# Mutating a nanobody against a CYTH domain-containing protein

Target, a CYTH domain-containing protein from Eubacteriales: MLEVELKASLVNLSTDQIRDSAEKIGFQVKKRLREIDMYFNGNERDFRDTDEALRLRSCQDLSNGGPAQVFITYKGPKQDKVSSTRTEFETSVGELFTMRKLLEALGYQPMYSVDKTRTELCSGQITLCLDCVEGLGNYLELEILAESEVQRDSAVQKLLSLLDLLQVPRDNMTRKSYLELLYFPER

Starting nanobody (both chains are numbered sequentially): QVQLVESGGGLVQAGGSLRLSCAASGYTSDRFIIGWFRQAPGKEREGVAAMNWNEGDTLYADSVKGRFTISRDKGKNTVYLQMDSLKPEDTATYYCAALDSGNPDDLDFHWGQGTQVTVSS

A model of the two together, with the target as the first chain:
């Protein structure tokens, strides 16, 4: 299973208008989330050089008010020149503090954080995320699951066509993660 | 199999009007988005107008708001694009397109073959 994703800046665009447009074409708000990510570098290789990521995520559902859920995630290098598609391995962990201490004991050091509020909308198998990222601003992500790499290019084209319908310029697209945009903004 | 057939293109003077039609067939679901894209020579394809087929809600590109109107006739399975106050920059091939957002096996828009619209000064 491959998660195909596009990311675009919403600079000089109205996030409220884009949400309204998405709702008009069948997207429905499903979740409002606060996600606080702590990123670790590798202990034997520099993940910046290898284009990898290791993070602990605290995820709070703002609609329901329950306790935050904690996840550990590994992301591999980007797979194509248009999308932000990566291999991901993710699982829940029971408690943030203990997992952080475990990683530190193994020699991984927390280096950077990303703090965002996310509104997640869905239409069928397509997920649209509207993000407000602390220190960075507003972004849009479009995601769809593809069953294999053979279907990846078609999935990318579907998401690009949706971006066009939402009137988000393709020049606003970026392949950079929020981590890269916040801490390595050479472009 | 979903099929889209456009008609109604042609040559018109600036300030004039045209109405495009798109006959849709082969759909078994009412959960789709249908609309119009256009592509001028040497430019990327851009969205023009779209409609949630079942609910009738509409979207327009800023460049066409107030001049273009998308509408549908459910009985004829047809979507229309009424284009008023046409400008030379509206010259393009216009494509009807439909998206089934609920079908994971359908990973692209279904496209018509296109109809040419040319607006002379």
């Amino acid at each position: 299973m491959l998660e195909v994703e596009l990311k675009a800046s919403l600079v000089n665009l109205s996030t409220d208008q884009i949400r309204d447009s998405a709702e008009k074409i069948g997207f429905q708000v499903k979740k409002r989330l606060r996600e606080i990510d702590m990123y670790f570098n590798g202990n034997e290789r520099d993940f910046r050089d290898t284009d990898e990521a290791l993070r602990l995520r605290s995820c709070q559902d703002l609609s329901n008010g329950g306790p935050a859920q904690v996840f550990i995630t590994y992301k591999g290098p980007k797979q194509d020149k248009v999308s932000s598609t990566r291999t991901e391995f993710e699982t829940s962990v029971g408690e943030l503090f203990t997992m952080r201490k475990l990683l530190e004991a193994l020699g991984y050091q927390p280096m950077y954080s990303v703090d965002k509020t996310r509104t997640e909308l869905c239409s069928g198998q397509i997920t649209l995320c509207l993000d407000c990222v602390e220190g960075l601003g507003n972004y849009l992500e479009l995601e769809i699951l593809a069953e294999s790499e053979v279907q990846r290019d078609s999935a990318v084209q579907k998401l690009l066509s949706l971006l066009d319908l939402l009137q988000v310029p393709r020049d606003n697209m970026t392949r950079k993660s929020y981590l890269e945009l916040l801490y390595f903004p050479e472009r | 199999q979903v099929q889209l057939v456009e008609s109604g293109g042609g040559l018109v003077q600036a300030g004039g009007s045209l109405r495009l039609s798109c006959a849709a067939s082969g759909y078994t679901s009412d959960r789709f988005i249908i609309g119009w894209f256009r592509q001028a020579p040497g430019k990327e394809r851009e969205g023009v107008a779209a409609m949630n087929w079942n609910e009738g809600d509409t979207l327009y590109a800023d460049s066409v708001k107030g001049r273009f109107t998308i509408s549908r006739d459910k009985g004829k399975n047809t979507v229309y694009l009424q284009m008023d106050s046409l400008k030379p920059e509206d010259t393009a091939t216009y494509y009807c397109a439909a998206l089934d957002s609920g079908n994971p096996d359908d990973l692209d828009f279904h496209w018509g073959q296109g109809t040419q619209v040319t607006v002379s000064s």

All structures and binding outcomes here are computed predictions, with no affinity measurements behind them.

## Mutant 1

In the starting nanobody, L59 (CDR2) rests on target S21 and I25. In CDR3, D100 has no steady contact and L107 meets target Q151. Could L59->V/D100->Q/L107->I weaken the interaction?

Prediction: Yes, it likely weakens it greatly. No reliable pose emerges, so the three mutations cannot be judged separately. The starting design remains the current lead.

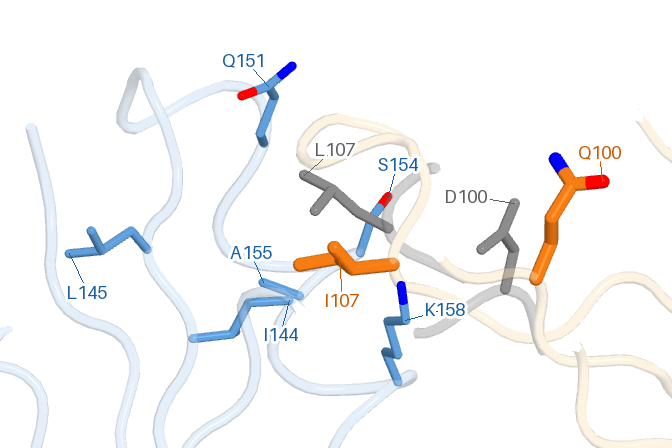
L107->I and D100->Q overlaid on the earlier pose near target I144, Q151 and K158, with old side chains gray, new ones orange and target residues blue. In every panel, a dashed line is a polar contact in that particular model; the text goes by what most predictions agree on, which may be fewer bonds.

## Mutant 2

Binder L59 touches target S21 and I25, D106 (CDR3) hydrogen-bonds through its backbone to target K158, and L107 touches target Q151. Does L59->Y/D106->N/L107->V hurt or help?

Prediction: It hurts badly, and the lead stands. The model cannot place this mutant with confidence, leaving the cause open.

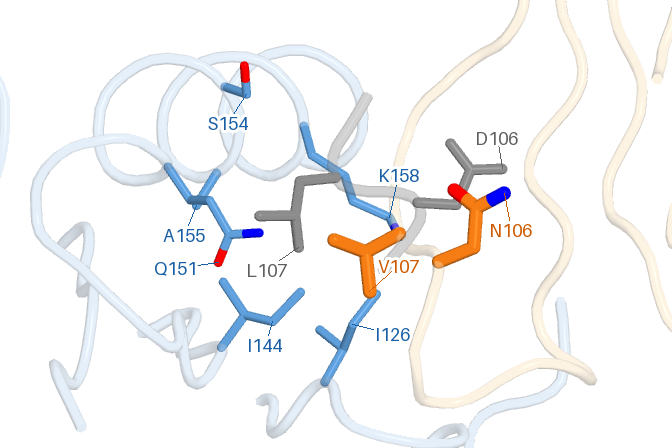
L107->V and D106->N overlaid on the earlier pose near target I144, Q151 and K158.

## Mutant 3

Binder D108 (CDR3) only grazes target S154 and K158. Verdict on D108->R?

Prediction: Strongly detrimental, so it is dropped. No dependable pose results. A positive charge near target K158 might be unwelcome in this version of the loop, but there are no contacts to confirm that.

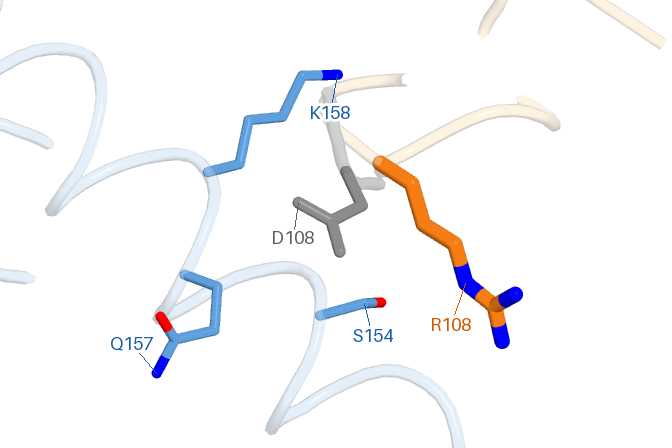
D108->R beside target S154, Q157 and K158.

## Mutant 4

Binder L107 lies against target Q151. How does binding shift, if at all, with L107->I alone?

Prediction: It hardly shifts, and the lead is unchanged. In place of the Q151 contact, I107 makes a backbone hydrogen bond to target K158. Since isoleucine is tolerated, mutant 1 probably suffered from its other mutations or their combination.

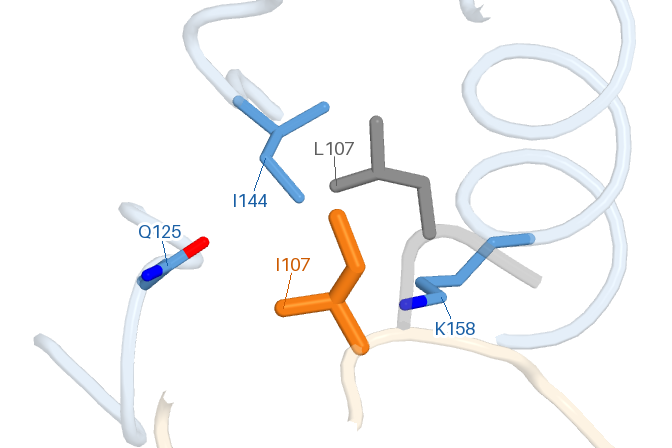
L107->I near target Q125, I144 and K158, with the old binder overlaid on the new pose.

## Mutant 5

Binder D57 (CDR2) leans on target K24. Would one anticipate D57->G to bind less well than the current lead?

Prediction: No, better binding is expected, and this becomes the lead. G57 only brushes K24, while binder N52, L59 and L99 gain packing on target I25, K24 and I126, respectively. Removing the side chain may let CDR2 settle against the target helix.

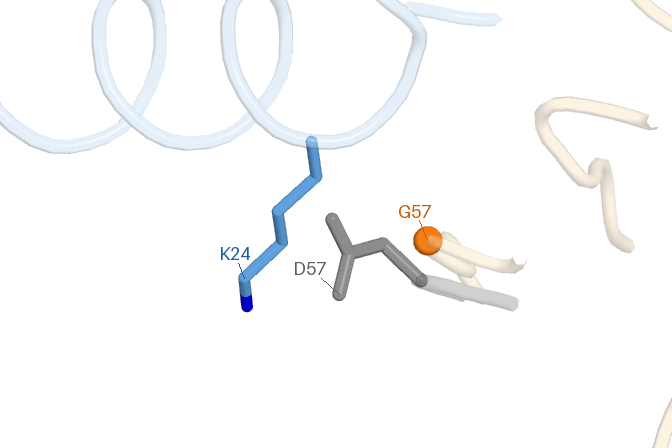
D57->G beside target K24.

## Mutant 6

Binder L59 now covers target S21, K24 and I25, while F109 (CDR3) covers target K158, S161 and L165. Is L59->F/F109->Y a stronger binder than the current lead?

Prediction: No, far weaker, and neither mutation is kept. The pose is too uncertain to read. Both side chains grow, so crowding is plausible at either site.

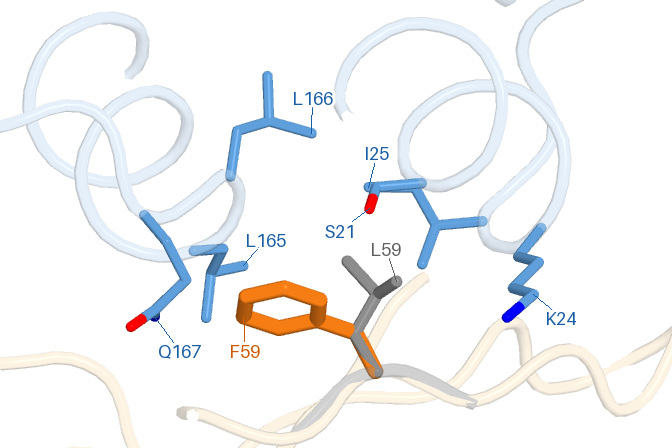
L59->F overlaid on the earlier pose near target S21, K24, I25 and L165.

## Mutant 7

Binder R31 (CDR1) has no lasting contact, and F109 sits on target K158, S161 and L165. Could R31->N/F109->S weaken the interaction?

Prediction: Unlikely; it should strengthen it, and both mutations enter the lead. N31 skims target S123 and G124, and S109 skims target Q157. Binder N52 gains a hydrogen bond to the target's I25 backbone, while L99 trades target I126 for S161 and L162. The binder's L59 packing on target K24 and D106 backbone bond to target Q125 disappear. Removing the ring may give L99 room, though neither mutation is tested alone.

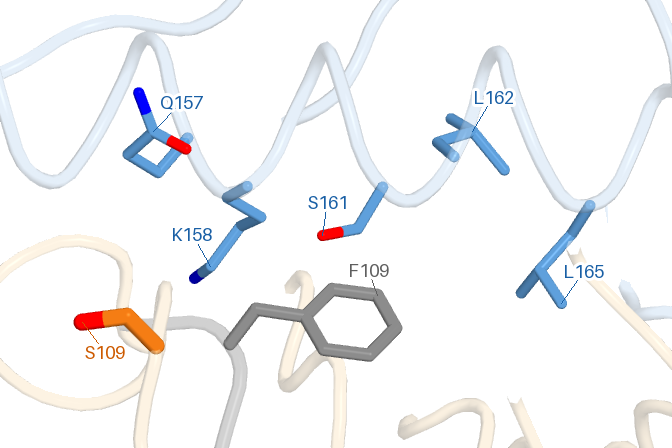
F109->S near target Q157, K158, S161 and L165.

## Mutant 8

Binder N52 (CDR2) packs against target I25 and bonds to its backbone. In CDR3, S101 hydrogen-bonds to target S123, pairs backbones with Q125 and touches I126, while G102 grazes Q125. Does N52->H/S101->L/G102->S hurt or help?

Prediction: It helps, and all three are carried forward. H52 rests on target I25 and G26, L101 keeps the Q125 and I126 contacts, and S102 stays peripheral. Binder L59 regains target K24, and G47 replaces D62 in bonding to target Q167. Better nonpolar coverage may outweigh the hydrogen bonds lost at 52 and 101, but the credit cannot be divided.

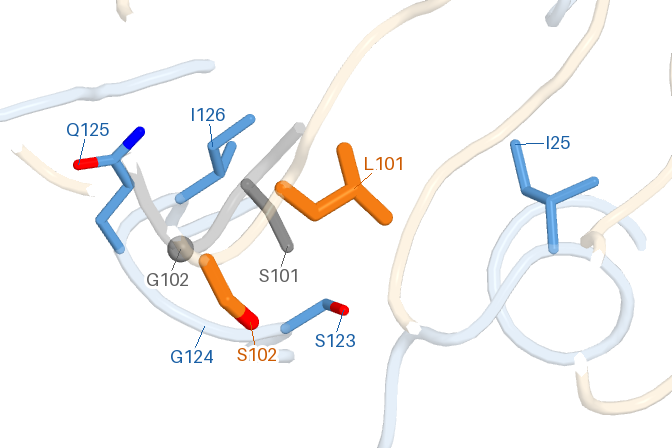
S101->L and G102->S beside target S123, G124, Q125 and I126.

## Mutant 9

In CDR3, L99 nestles against target K158, S161 and L162, N103 brushes target Q125, and S109 brushes target Q157, K158 and S161. Verdict on L99->D/N103->D/S109->D?

Prediction: Strongly detrimental; the lead holds. D99 forms a salt bridge with K158, D103 a backbone hydrogen bond to Q125, and D109 a hydrogen bond to S161. However, position 99 stops packing on S161 and L162, and binder F37, G47 and L107 each lose a contact. The polar gains probably cannot repay the lost packing and the cost of shielding charges from water.

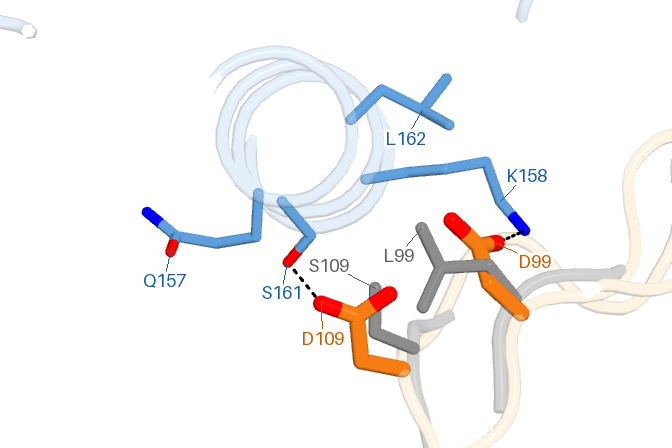
L99->D and S109->D near target K158, S161 and L162.

## Mutant 10

Binder D108 now hydrogen-bonds to target S154, while N103 lightly touches target Q125 and S109 lightly touches target Q157, K158 and S161. How does binding shift with N103->D/D108->R/S109->P?

Prediction: It stays about level, so the lead is retained. D103 remains marginal, R108 packs against S154, and P109 against Q157 and K158. The bond from binder G47 to target Q167 is lost. Given mutant 3, the effect of D108->R apparently depends on its surroundings.

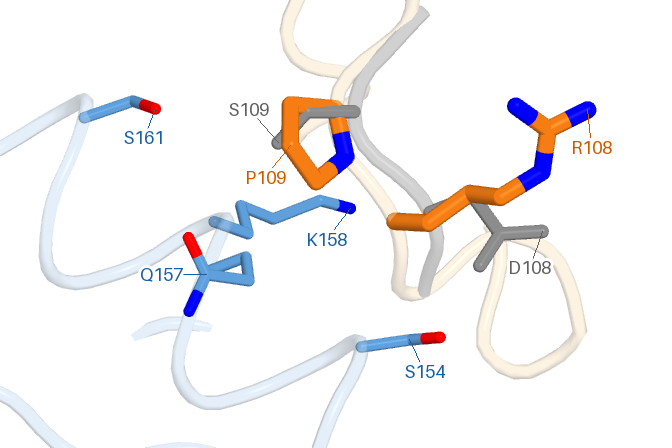
S109->P and D108->R near target S154, Q157 and K158.

## Mutant 11

Binder L99 covers target K158, S161 and L162, the D100 backbone bonds to K158, and S102 skims target G124 and Q125. Would one anticipate L99->N/D100->E/S102->R to bind less well than the current lead?

Prediction: Yes, much weaker binding is expected, and the mutant is discarded. N99 swaps its packing for a hydrogen bond to S161, E100 keeps the backbone bond, and R102 hardly reaches Q125. Binder N31 loses a hydrogen bond to target S123. As in mutant 9, a polar residue at 99 is the likely, unproven culprit.

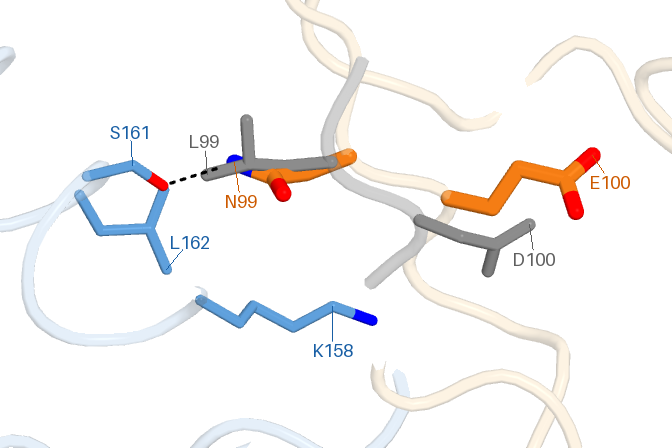
L99->N and D100->E near target K158, S161 and L162.

## Mutant 12

Binder G57 makes only faint contact with target K24 and I25. Is G57->D a stronger binder than the current lead?

Prediction: No, weaker, so glycine stays. D57 returns to K24, and binder L59 loses its contact there. A new salt bridge from binder R45 to target D164 does not rescue the mutant. This reversal of mutant 5 suggests that aspartate keeps leucine from the helix.

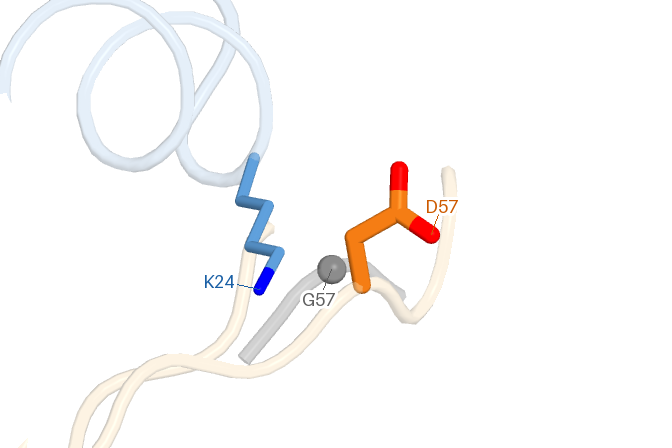
G57->D beside target K24.

## Mutant 13

Binder S29 (CDR1) has no steady contact with the target. Could S29->H weaken the interaction?

Prediction: Unlikely; it should stay similar, and the lead is unchanged. H29 makes no steady contact either, which probably explains the indifference.

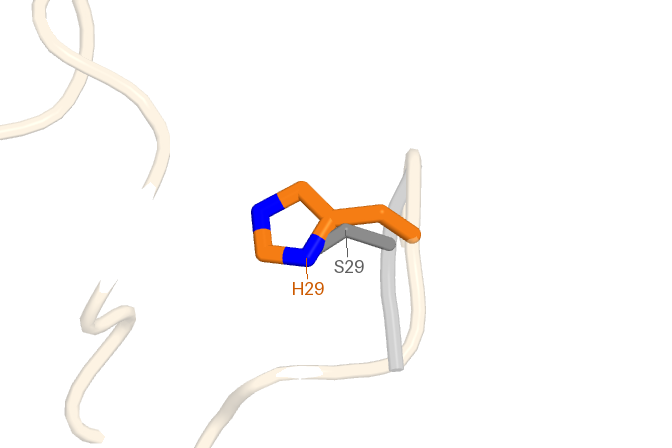
S29->H, with no target residue near enough to draw.

## Mutant 14

Binder L59 spans target S21, K24 and I25. L101 pairs backbones with target Q125 and rests on I126, and S102 grazes target G124 and Q125. Does L59->Y/L101->Q/S102->N hurt or help?

Prediction: It hurts greatly and is set aside. Y59 keeps S21 but leaves K24 and I25 for target L165 and Q167. Q101 keeps the backbone pairing but exchanges I126 for a hydrogen bond to target S123, and N102 only grazes G124. Binder H52 also loses target G26. Disrupted packing at either 59 or 101 could be responsible.

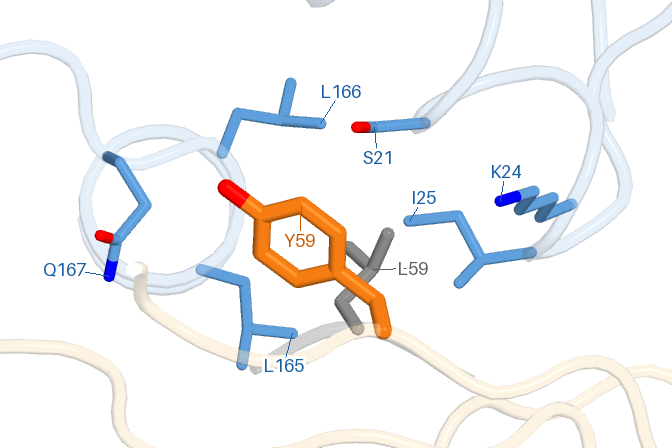
L59->Y near target S21, K24, I25, L165 and Q167.

## Mutant 15

Again, binder L59 lies across target S21, K24 and I25, and S102 skims target G124 and Q125. Verdict on L59->E/S102->V?

Prediction: Detrimental, so the lead stays. E59 keeps S21 and forms a salt bridge with K24 but gives up I25, while V102 scarcely meets Q125. Binder N31 loses its bond to target S123. Charge pairing seems a poor substitute for leucine's packing, though V102 may contribute.

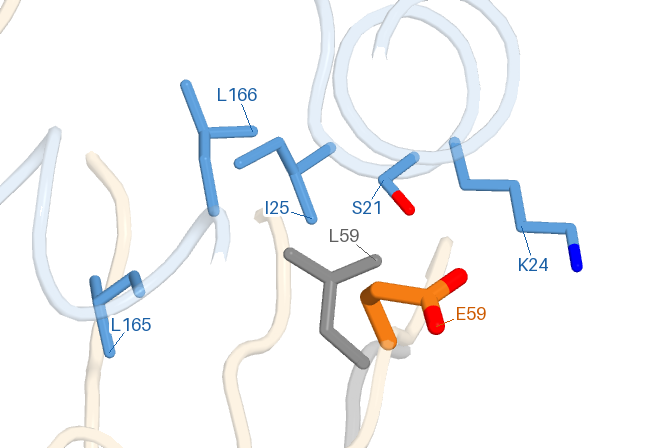
L59->E beside target S21, K24 and I25.

## The final design and what the target wants

Mutant 8 is the overall best, with a confidently modelled interface and far better predicted binding than the start. It carries R31->N/N52->H/D57->G/S101->L/G102->S/F109->S.

Final sequence: QVQLVESGGGLVQAGGSLRLSCAASGYTSDNFIIGWFRQAPGKEREGVAAMHWNEGGTLYADSVKGRFTISRDKGKNTVYLQMDSLKPEDTATYYCAALDLSNPDDLDSHWGQGTQVTVSS

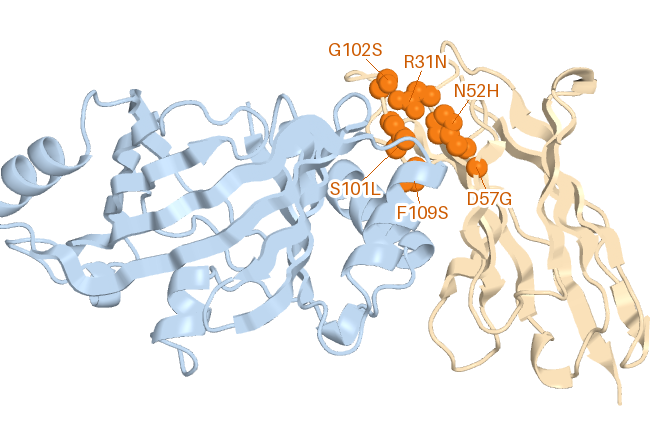
The final complex, with the target pale blue, the binder pale orange and the changed side chains as orange spheres.

The predictions favor nonpolar packing on two target helices. On one, binder I33, H52 and L59 cover target I25, and glycine at 57 appears to give L59 access to target K24. On the other, binder L99 covers target K158, S161 and L162, while F37 and A50, never varied, meet target L165. Leucine looks safest at 59 and 99: every replacement fared worse, although always alongside other mutations.

Along the target's strands, the favored design has binder L101 on target I126, pairing backbones with Q125, and L107 on target I144, A146 and Q151. Binder N31 and D108 hydrogen-bond to target S123 and S154, and the D100 and D106 backbones hold target K158. Small residues such as serine or proline appear adequate at binder 109, and position 29 tolerates histidine.

The predictions argue against aspartate at binder 57, aromatic rings at 59, and trading the packing at 59 or 99 for a salt bridge or hydrogen bond.